# Fitting a minibinder to a MIP18 family-like protein

The starting design is an 85-residue minibinder that rests its third helix against the target, with its second helix and nearby loops alongside. The target is a MIP18 family-like domain-containing protein from unclassified Euryarchaeota.

Target sequence: MSRKKVSVQRRLASLIQKWEDPHGVPLTDMIQKLDIDDDARVHIGIQPSRPHCACCLFDLESLQNRIRETKGVLSVQITVFGVPDAERWTRALSN

Starting binder sequence: MSTIEVSRRQARVMRKYFHAARRVMRALAEAPEDPNGEYLYVELPDDDVEFLLRLFRDFVRDYADPEDREVVDELIRVFEEAVNN

Predicted complex (target, then binder):
């Protein structure tokens, strides 16, 4: 595990442990997958707390931006799982 | 920063679908009204306006209650105009 990857993991762990969605659900309860490669590309699989929630999608965009701004992160991609039209959520976050 | 002019009906729909989005709700609460109280002048970062346009166009429009559909379409036009300036 590279030194860059370890540093990024530490910074993201702090952010993730404090983040709550708009309904007060901790992000740690919604994460299905978390992968950080040696180049500090971050992939996060998330199941939102509620289907069809525009606030929740707006919040995920904010989270993605906050991760992108974190020192050492090369890129971030959130993939949405476990809700109707999850692929649509993922597309909205990929632009 | 962008200023979007929204009617009372449009602001109500924004509050309804973004009630838990703190930045959107704050912008609505702080927006000055026109002298007749018909419109709000909502100030939001350009990036938030661009994302709201995507959300209304590609997400809210498909899941909105039928009674809100006309207002959602109006808001899409409002956001499109703001993005293109």
């Amino acid at each position: 595990m590279s030194r860059k990857k370890v540093s990024v993991q530490r910074r993201l762990a702090s952010l993730i442990q404090k983040w709550e969605d708009p309904h007060g659900v901790p992000l740690t309860d919604m994460i299905q997958k978390l992968d950080i490669d040696d180049d500090a590309r971050v992939h996060i699989g998330i199941q939102p707390s509620r289907p069809h929630c525009a606030c929740c999608l707006f919040d995920l965009e904010s989270l993605q931006n906050r991760i992108r701004e974190t020192k050492g992160v090369l890129s971030v991609q959130i993939t949405v799982f476990g809700v109707p039209d999850a692929e649509r959520w993922t597309r909205a976050l990929s632009n | 920063m962008s200023t979007i002019e929204v009617s009372r009906r449009q602001a109500r729909v924004m509050r309804k679908y973004f009630h838990a989005a703190r930045r959107v709700m704050r912008a609505l609460a702080e927006a000055p009204e026109d002298p007749n109280g018909e419109y709000l002048y909502v100030e939001l970062p350009d990036d938030d306006v661009e994302f709201l346009l995507r959300l209304f166009r590609d997400f809210v429009r498909d899941y909105a209650d039928p009674e809100d559909r006309e207002v959602v379409d109006e808001l899409i036009r409002v956001f499109e105009e703001a993005v293109n300036n």

Binder residues including A21, V24, F51, L52 and L55 gather around the target's F58, while binder F59 lies among the target's H52, C53, A54, L57, R88 and W89. Polar links border this largely nonpolar patch: binder R23 reaches target S62, and binder R54 and D62 form salt bridges with target E61 and R88. All structures and binding outcomes here are computed predictions, with no measurements behind them.

## The polar border

Is binding diminished by changing the binder's R to K at position 54? No, it is predicted to be enhanced. The salt bridge to target E61 goes, and the lysine instead rests against target A92 and hydrogen-bonds to its backbone. A92 lies near a helix end, where backbone oxygens may welcome a positive group. Binder F18 loses touch with target F58, and binder F59 with target R88, yet this mutant becomes the running best.

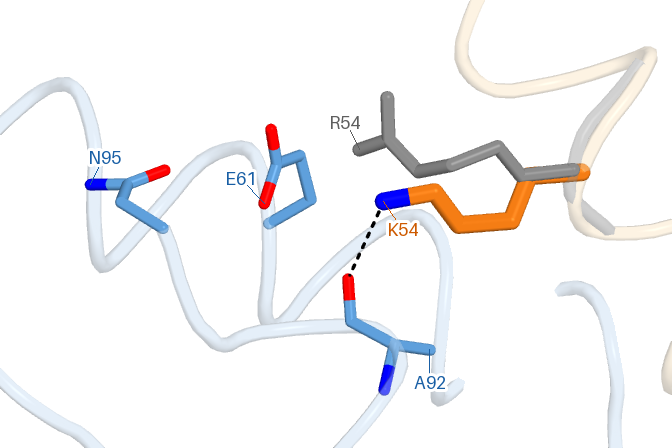
R to K at position 54, with the old side chain gray, the new one orange, and target E61, A92 and N95 blue. Throughout, dashed lines are the polar contacts of just the one model drawn; some don't hold up in repeat predictions, and the text doesn't count them.

How does Y to Q at position 63 alter the interaction? The modelled interaction is diminished. Glutamine still touches target H52 but lacks tyrosine's hydrogen bond to target D85. Binder F59 also slips off target H52, C53 and A54, which may outweigh its regained contact with target R88 and a new one between binder F51 and target A92. The running best keeps Y63.

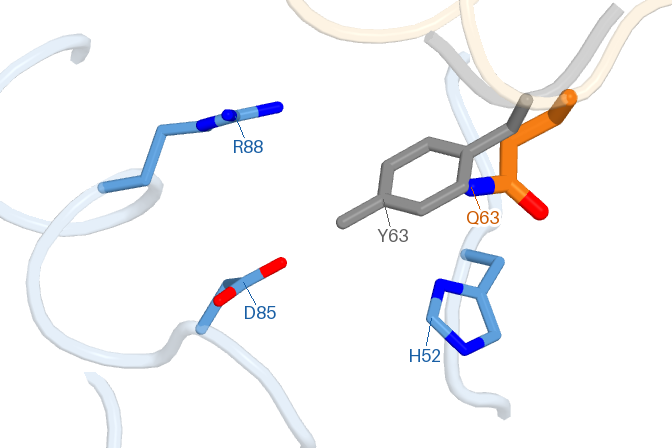
Y to Q at position 63, beside target H52, D85 and R88.

## Around the target's A54 and F58

Should F to L at position 18, together with V to I at position 60, be avoided? No, the pair boosts predicted binding. Leucine gives up phenylalanine's contact with target A54 and only grazes target C55. Isoleucine, one carbon larger than valine, settles against A54, which valine scarcely reached, and binder L55 now meets it too. Closer packing around that small target side chain is a plausible reason, though neither change is tested alone. Both are carried forward.

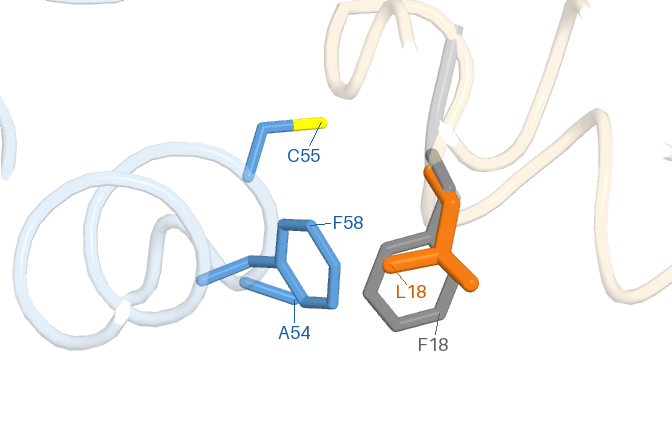
F to L at position 18, near target A54, C55 and F58.

Does combining F to L at position 51, L to R at position 52 and D to T at position 62 reduce the binder's hold? Yes, the predicted hold is greatly reduced, and the mutant cannot be placed reliably. In the running best, F51 spans target L57, F58, E61, A92 and L93, L52 leans on target F58, and D62 pairs with target R88. Losing the ring, putting a charge beside a nonpolar patch or removing the salt bridge could each hurt. None is kept.

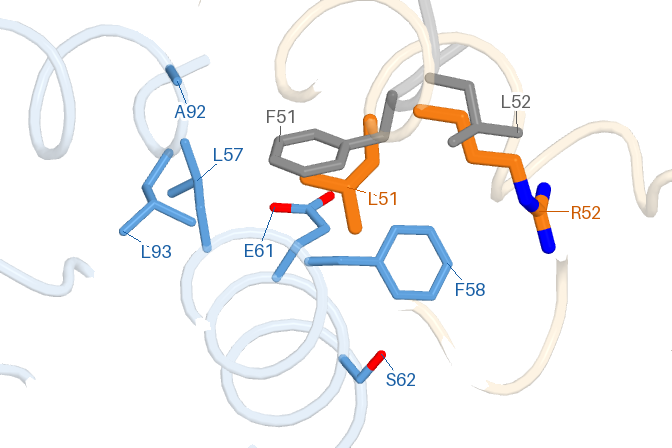
F to L at position 51 and L to R at position 52, overlaid on the earlier pose beside target L57, F58, E61 and A92.

## The loop facing the target's H52 and R88

After D to P at position 62 alone, how well does the binder bind? Much less well than before, by prediction. Aspartate's salt bridge to target R88 gives way to a glancing touch, so a charge pair seems to be lost with little in return. The running best is unchanged.

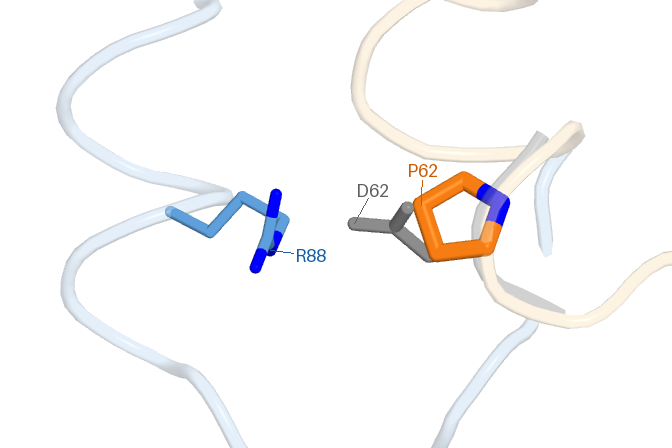
D to P at position 62, beside target R88.

Does combining I to V at position 4, D to P at position 62 and Y to Q at position 63 compromise recognition? No, predicted recognition improves. Proline now sits against target R88 in place of the salt bridge. Glutamine gives up tyrosine's bond to target D85 but hydrogen-bonds to both the backbone and the side chain of target H52. Binder D48 gains contact with target F58, binder F51 loses target A92, and position 4 has no lasting contact either way.

Both loop changes hurt separately, so perhaps proline's rigid backbone positions the glutamine for its new bonds, although a contribution from V4 cannot be excluded. All three changes enter the running best.

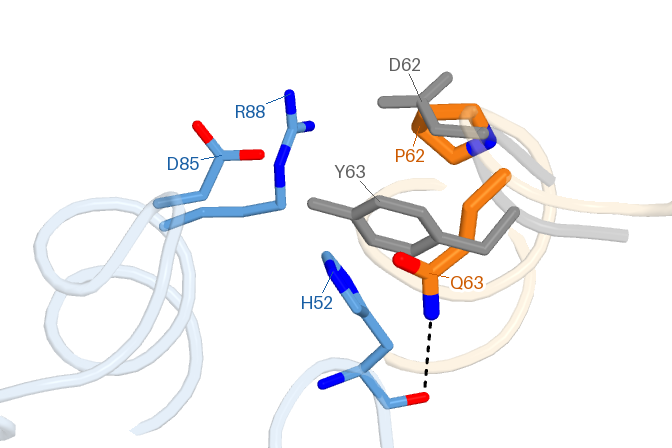
Y to Q at position 63 and D to P at position 62, with target H52, D85 and R88.

## Outside the contact surface

Is binding diminished by S to T at position 2, D to E at position 65, I to V at position 76 and E to A at position 81? No, computed binding is enhanced. None of these binder positions touches the target consistently, before or after, so the contacts do not explain the gain. All four changes are carried forward.

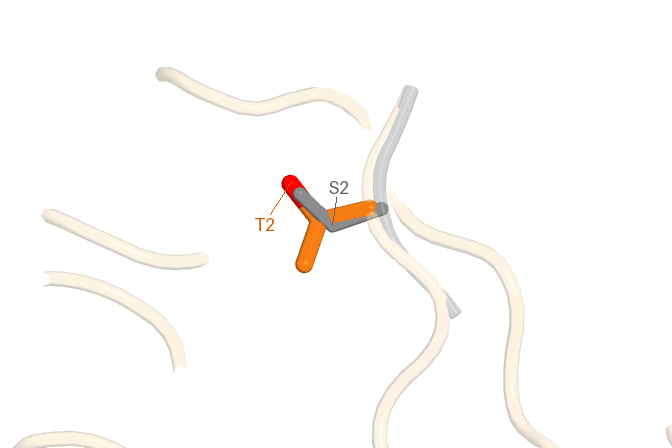
S to T at position 2, with no target residue near enough to be drawn.

## Between the target's F58 and H52

What happens to the interaction with R to W at position 23, F to V at position 51, L to R at position 55 and Q to D at position 63? It is predicted to be sharply diminished, with no dependable bound arrangement. Binder R23, F51 and L55 all touch target F58 in the running best, while Q63 bonds to target H52. Arginine in leucine's nonpolar seat is one suspect, but the effects cannot be separated. The mutant is dropped.

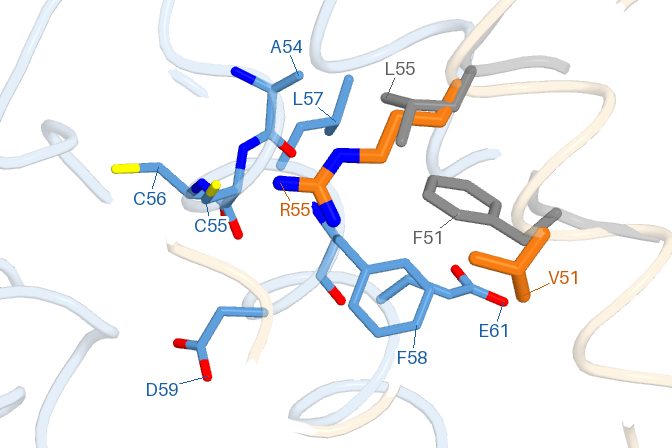
F to V at position 51 and L to R at position 55, overlaid on the earlier pose near target A54, L57, F58 and E61.

Should L to V at position 18, paired with Q to A at position 63, be avoided? Yes, predicted binding drops steeply, and how the mutant sits is uncertain. In the running best, L18 has come to rest on target A54, which a shorter valine might miss. Alanine also cannot supply glutamine's side-chain hydrogen bonds to target H52. Either loss could matter, and neither change is kept.

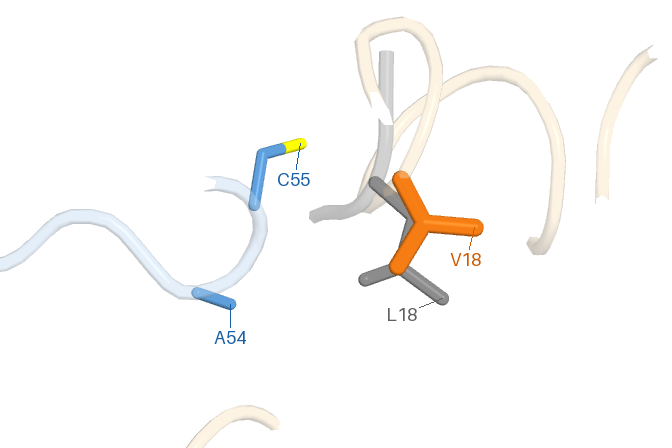
L to V at position 18, near target A54 and C55.

Does F to L at position 51, with L to Y at position 52, loosen the binder's hold? Yes, the modelled hold is far weaker, and no trustworthy placement emerges. Leucine may not cover phenylalanine's broad footprint, which again includes target A92, and tyrosine may crowd target F58. Both mutants carrying L51 fare badly, but neither isolates it. The running best stands.

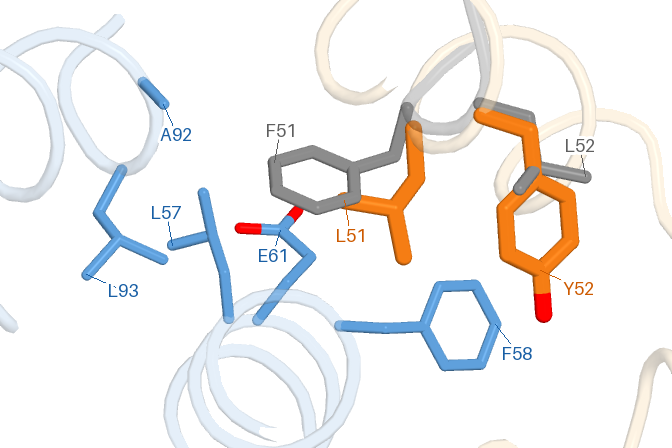
F to L at position 51 and L to Y at position 52, overlaid on the earlier pose with target L57, F58, E61, A92 and L93.

After Y to F at position 17 and Q to L at position 63, how well does the binder bind? It is expected to bind less well. Either ring at position 17 only brushes target A54 and C55. Leucine keeps contact with target H52 but loses the hydrogen bonds, which seems the likelier cause, though the changes come together. Neither is retained.

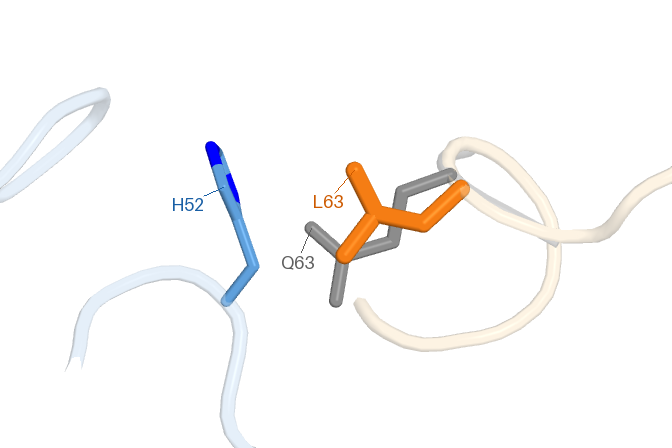
Q to L at position 63, beside target H52.

## The flank by the target's C55 and S62

Does A to L at position 21 compromise recognition? Yes, predicted recognition is severely compromised. Leucine keeps alanine's contact with target F58 and adds target C55. However, binder L18 leaves target A54, binder R23 leaves target F58, and binder D58 loses its backbone hydrogen bond to target R88. The extra bulk may wedge the surfaces apart, gaining a local contact at the expense of the wider fit. A21 stays.

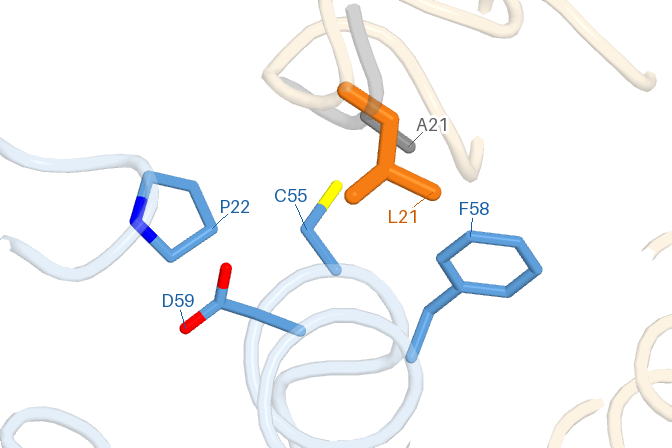
A to L at position 21, among target P22, C55, F58 and D59.

How does R to L at position 23 alter the interaction? The computed interaction is greatly diminished. Arginine lies against target F58 and hydrogen-bonds to target S62, whereas leucine makes no persistent contact. The site appears to suit a long side chain with a polar tip, and R23 remains.

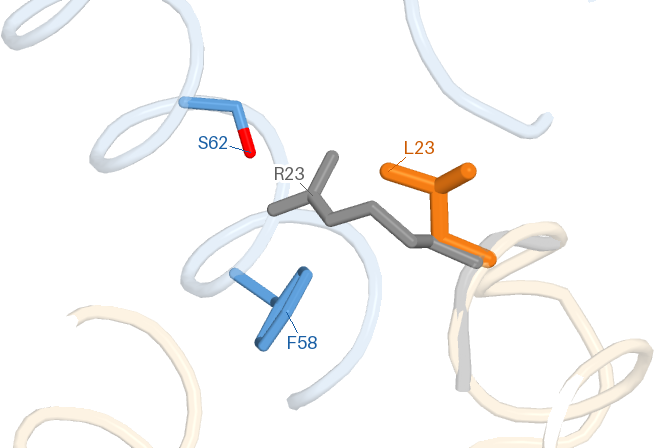
R to L at position 23, with target F58 and S62.

## The nonpolar patch and its neighbours

Should the combination of L to Y at position 18, R to Y at position 23, F to W at position 59 and P to W at position 62 be avoided? Yes, predicted binding falls heavily, leaving no credible bound structure. Larger rings might crowd binder L18's place on target A54, F59's niche by target W89, or P62's seat on target R88. The mutant also loses R23, whose replacement is costly even alone. It is set aside.

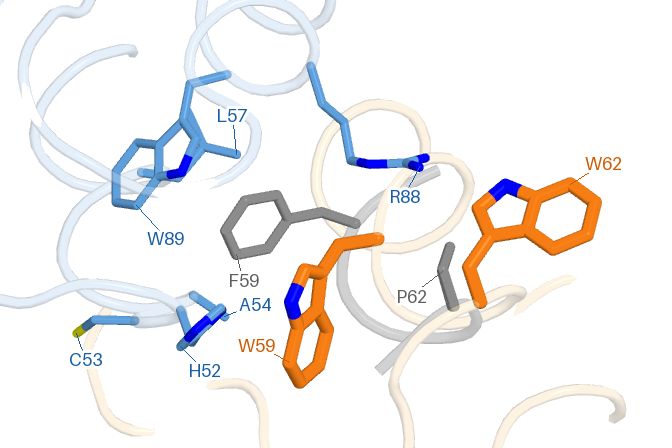
F to W at position 59 and P to W at position 62, overlaid on the earlier pose near target H52, L57, R88 and W89.

Is the hold reduced by F to N at position 51, L to A at position 55, D to E at position 58 and F to H at position 59? Yes, drastically in the prediction, and the binder's placement is unresolved. Binder F51, L55 and F59 form a nonpolar stripe over target L57 and its neighbours, which smaller or more polar residues probably cover poorly. Binder D58 bonds to target R88 through the backbone, so its part is harder to judge. No change is adopted.

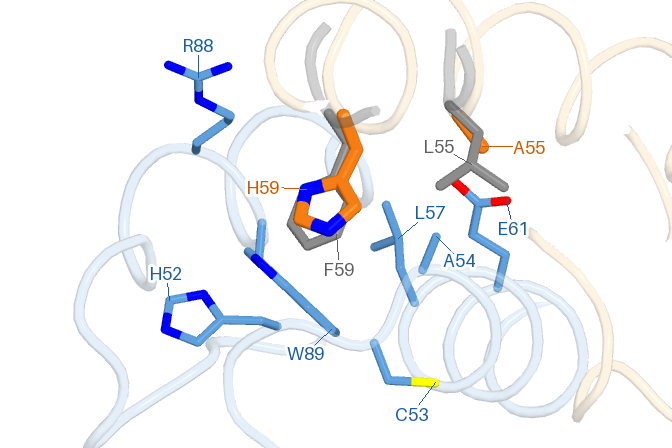
F to H at position 59 and L to A at position 55, with target H52, A54, L57, R88 and W89.

After A to G at position 20 and L to E at position 52, how well does the binder bind? It is predicted to bind far less well, with no clear way of sitting on the target. Glycine removes the methyl group resting on target C55 and may loosen the backbone. Glutamate puts a charge where leucine meets target F58. Either could be responsible, and both are discarded.

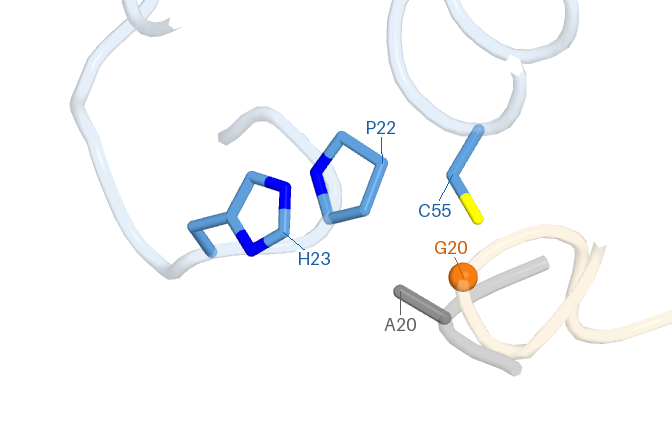
A to G at position 20, overlaid on the earlier pose near target P22, H23 and C55.

## The whole interface

The overall best design is predicted to bind far better than the start. It carries L18, K54, I60, P62 and Q63 at the interface, and T2, V4, E65, V76 and A81 elsewhere.

Its sequence: MTTVEVSRRQARVMRKYLHAARRVMRALAEAPEDPNGEYLYVELPDDDVEFLLKLFRDFIRPQAEPEDREVVDELVRVFEAAVNN

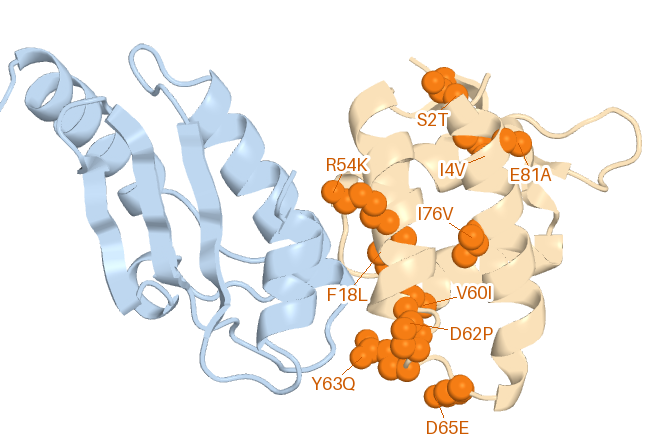
The final complex, with the target pale blue, the binder pale orange, and side chains that differ from the start as orange spheres.

The predictions favor a nonpolar binder face over the target's A54, L57 and F58, with phenylalanines at binder positions 51 and 59 and aliphatic side chains at 18, 24, 52, 55 and 60. That preference rests on contacts and combined changes, so individual requirements are less certain. Single changes support a small residue at binder position 21, arginine at 23 reaching target S62, and lysine at 54 reaching the backbone of target A92. By the target's R88 and H52, the predictions favor binder P62 and Q63 together, though neither helps alone.

They disfavor leucine at binder positions 21 and 23, and combinations that shrink the nonpolar face, add charges or larger rings to it, or remove hydrogen bonding at position 63.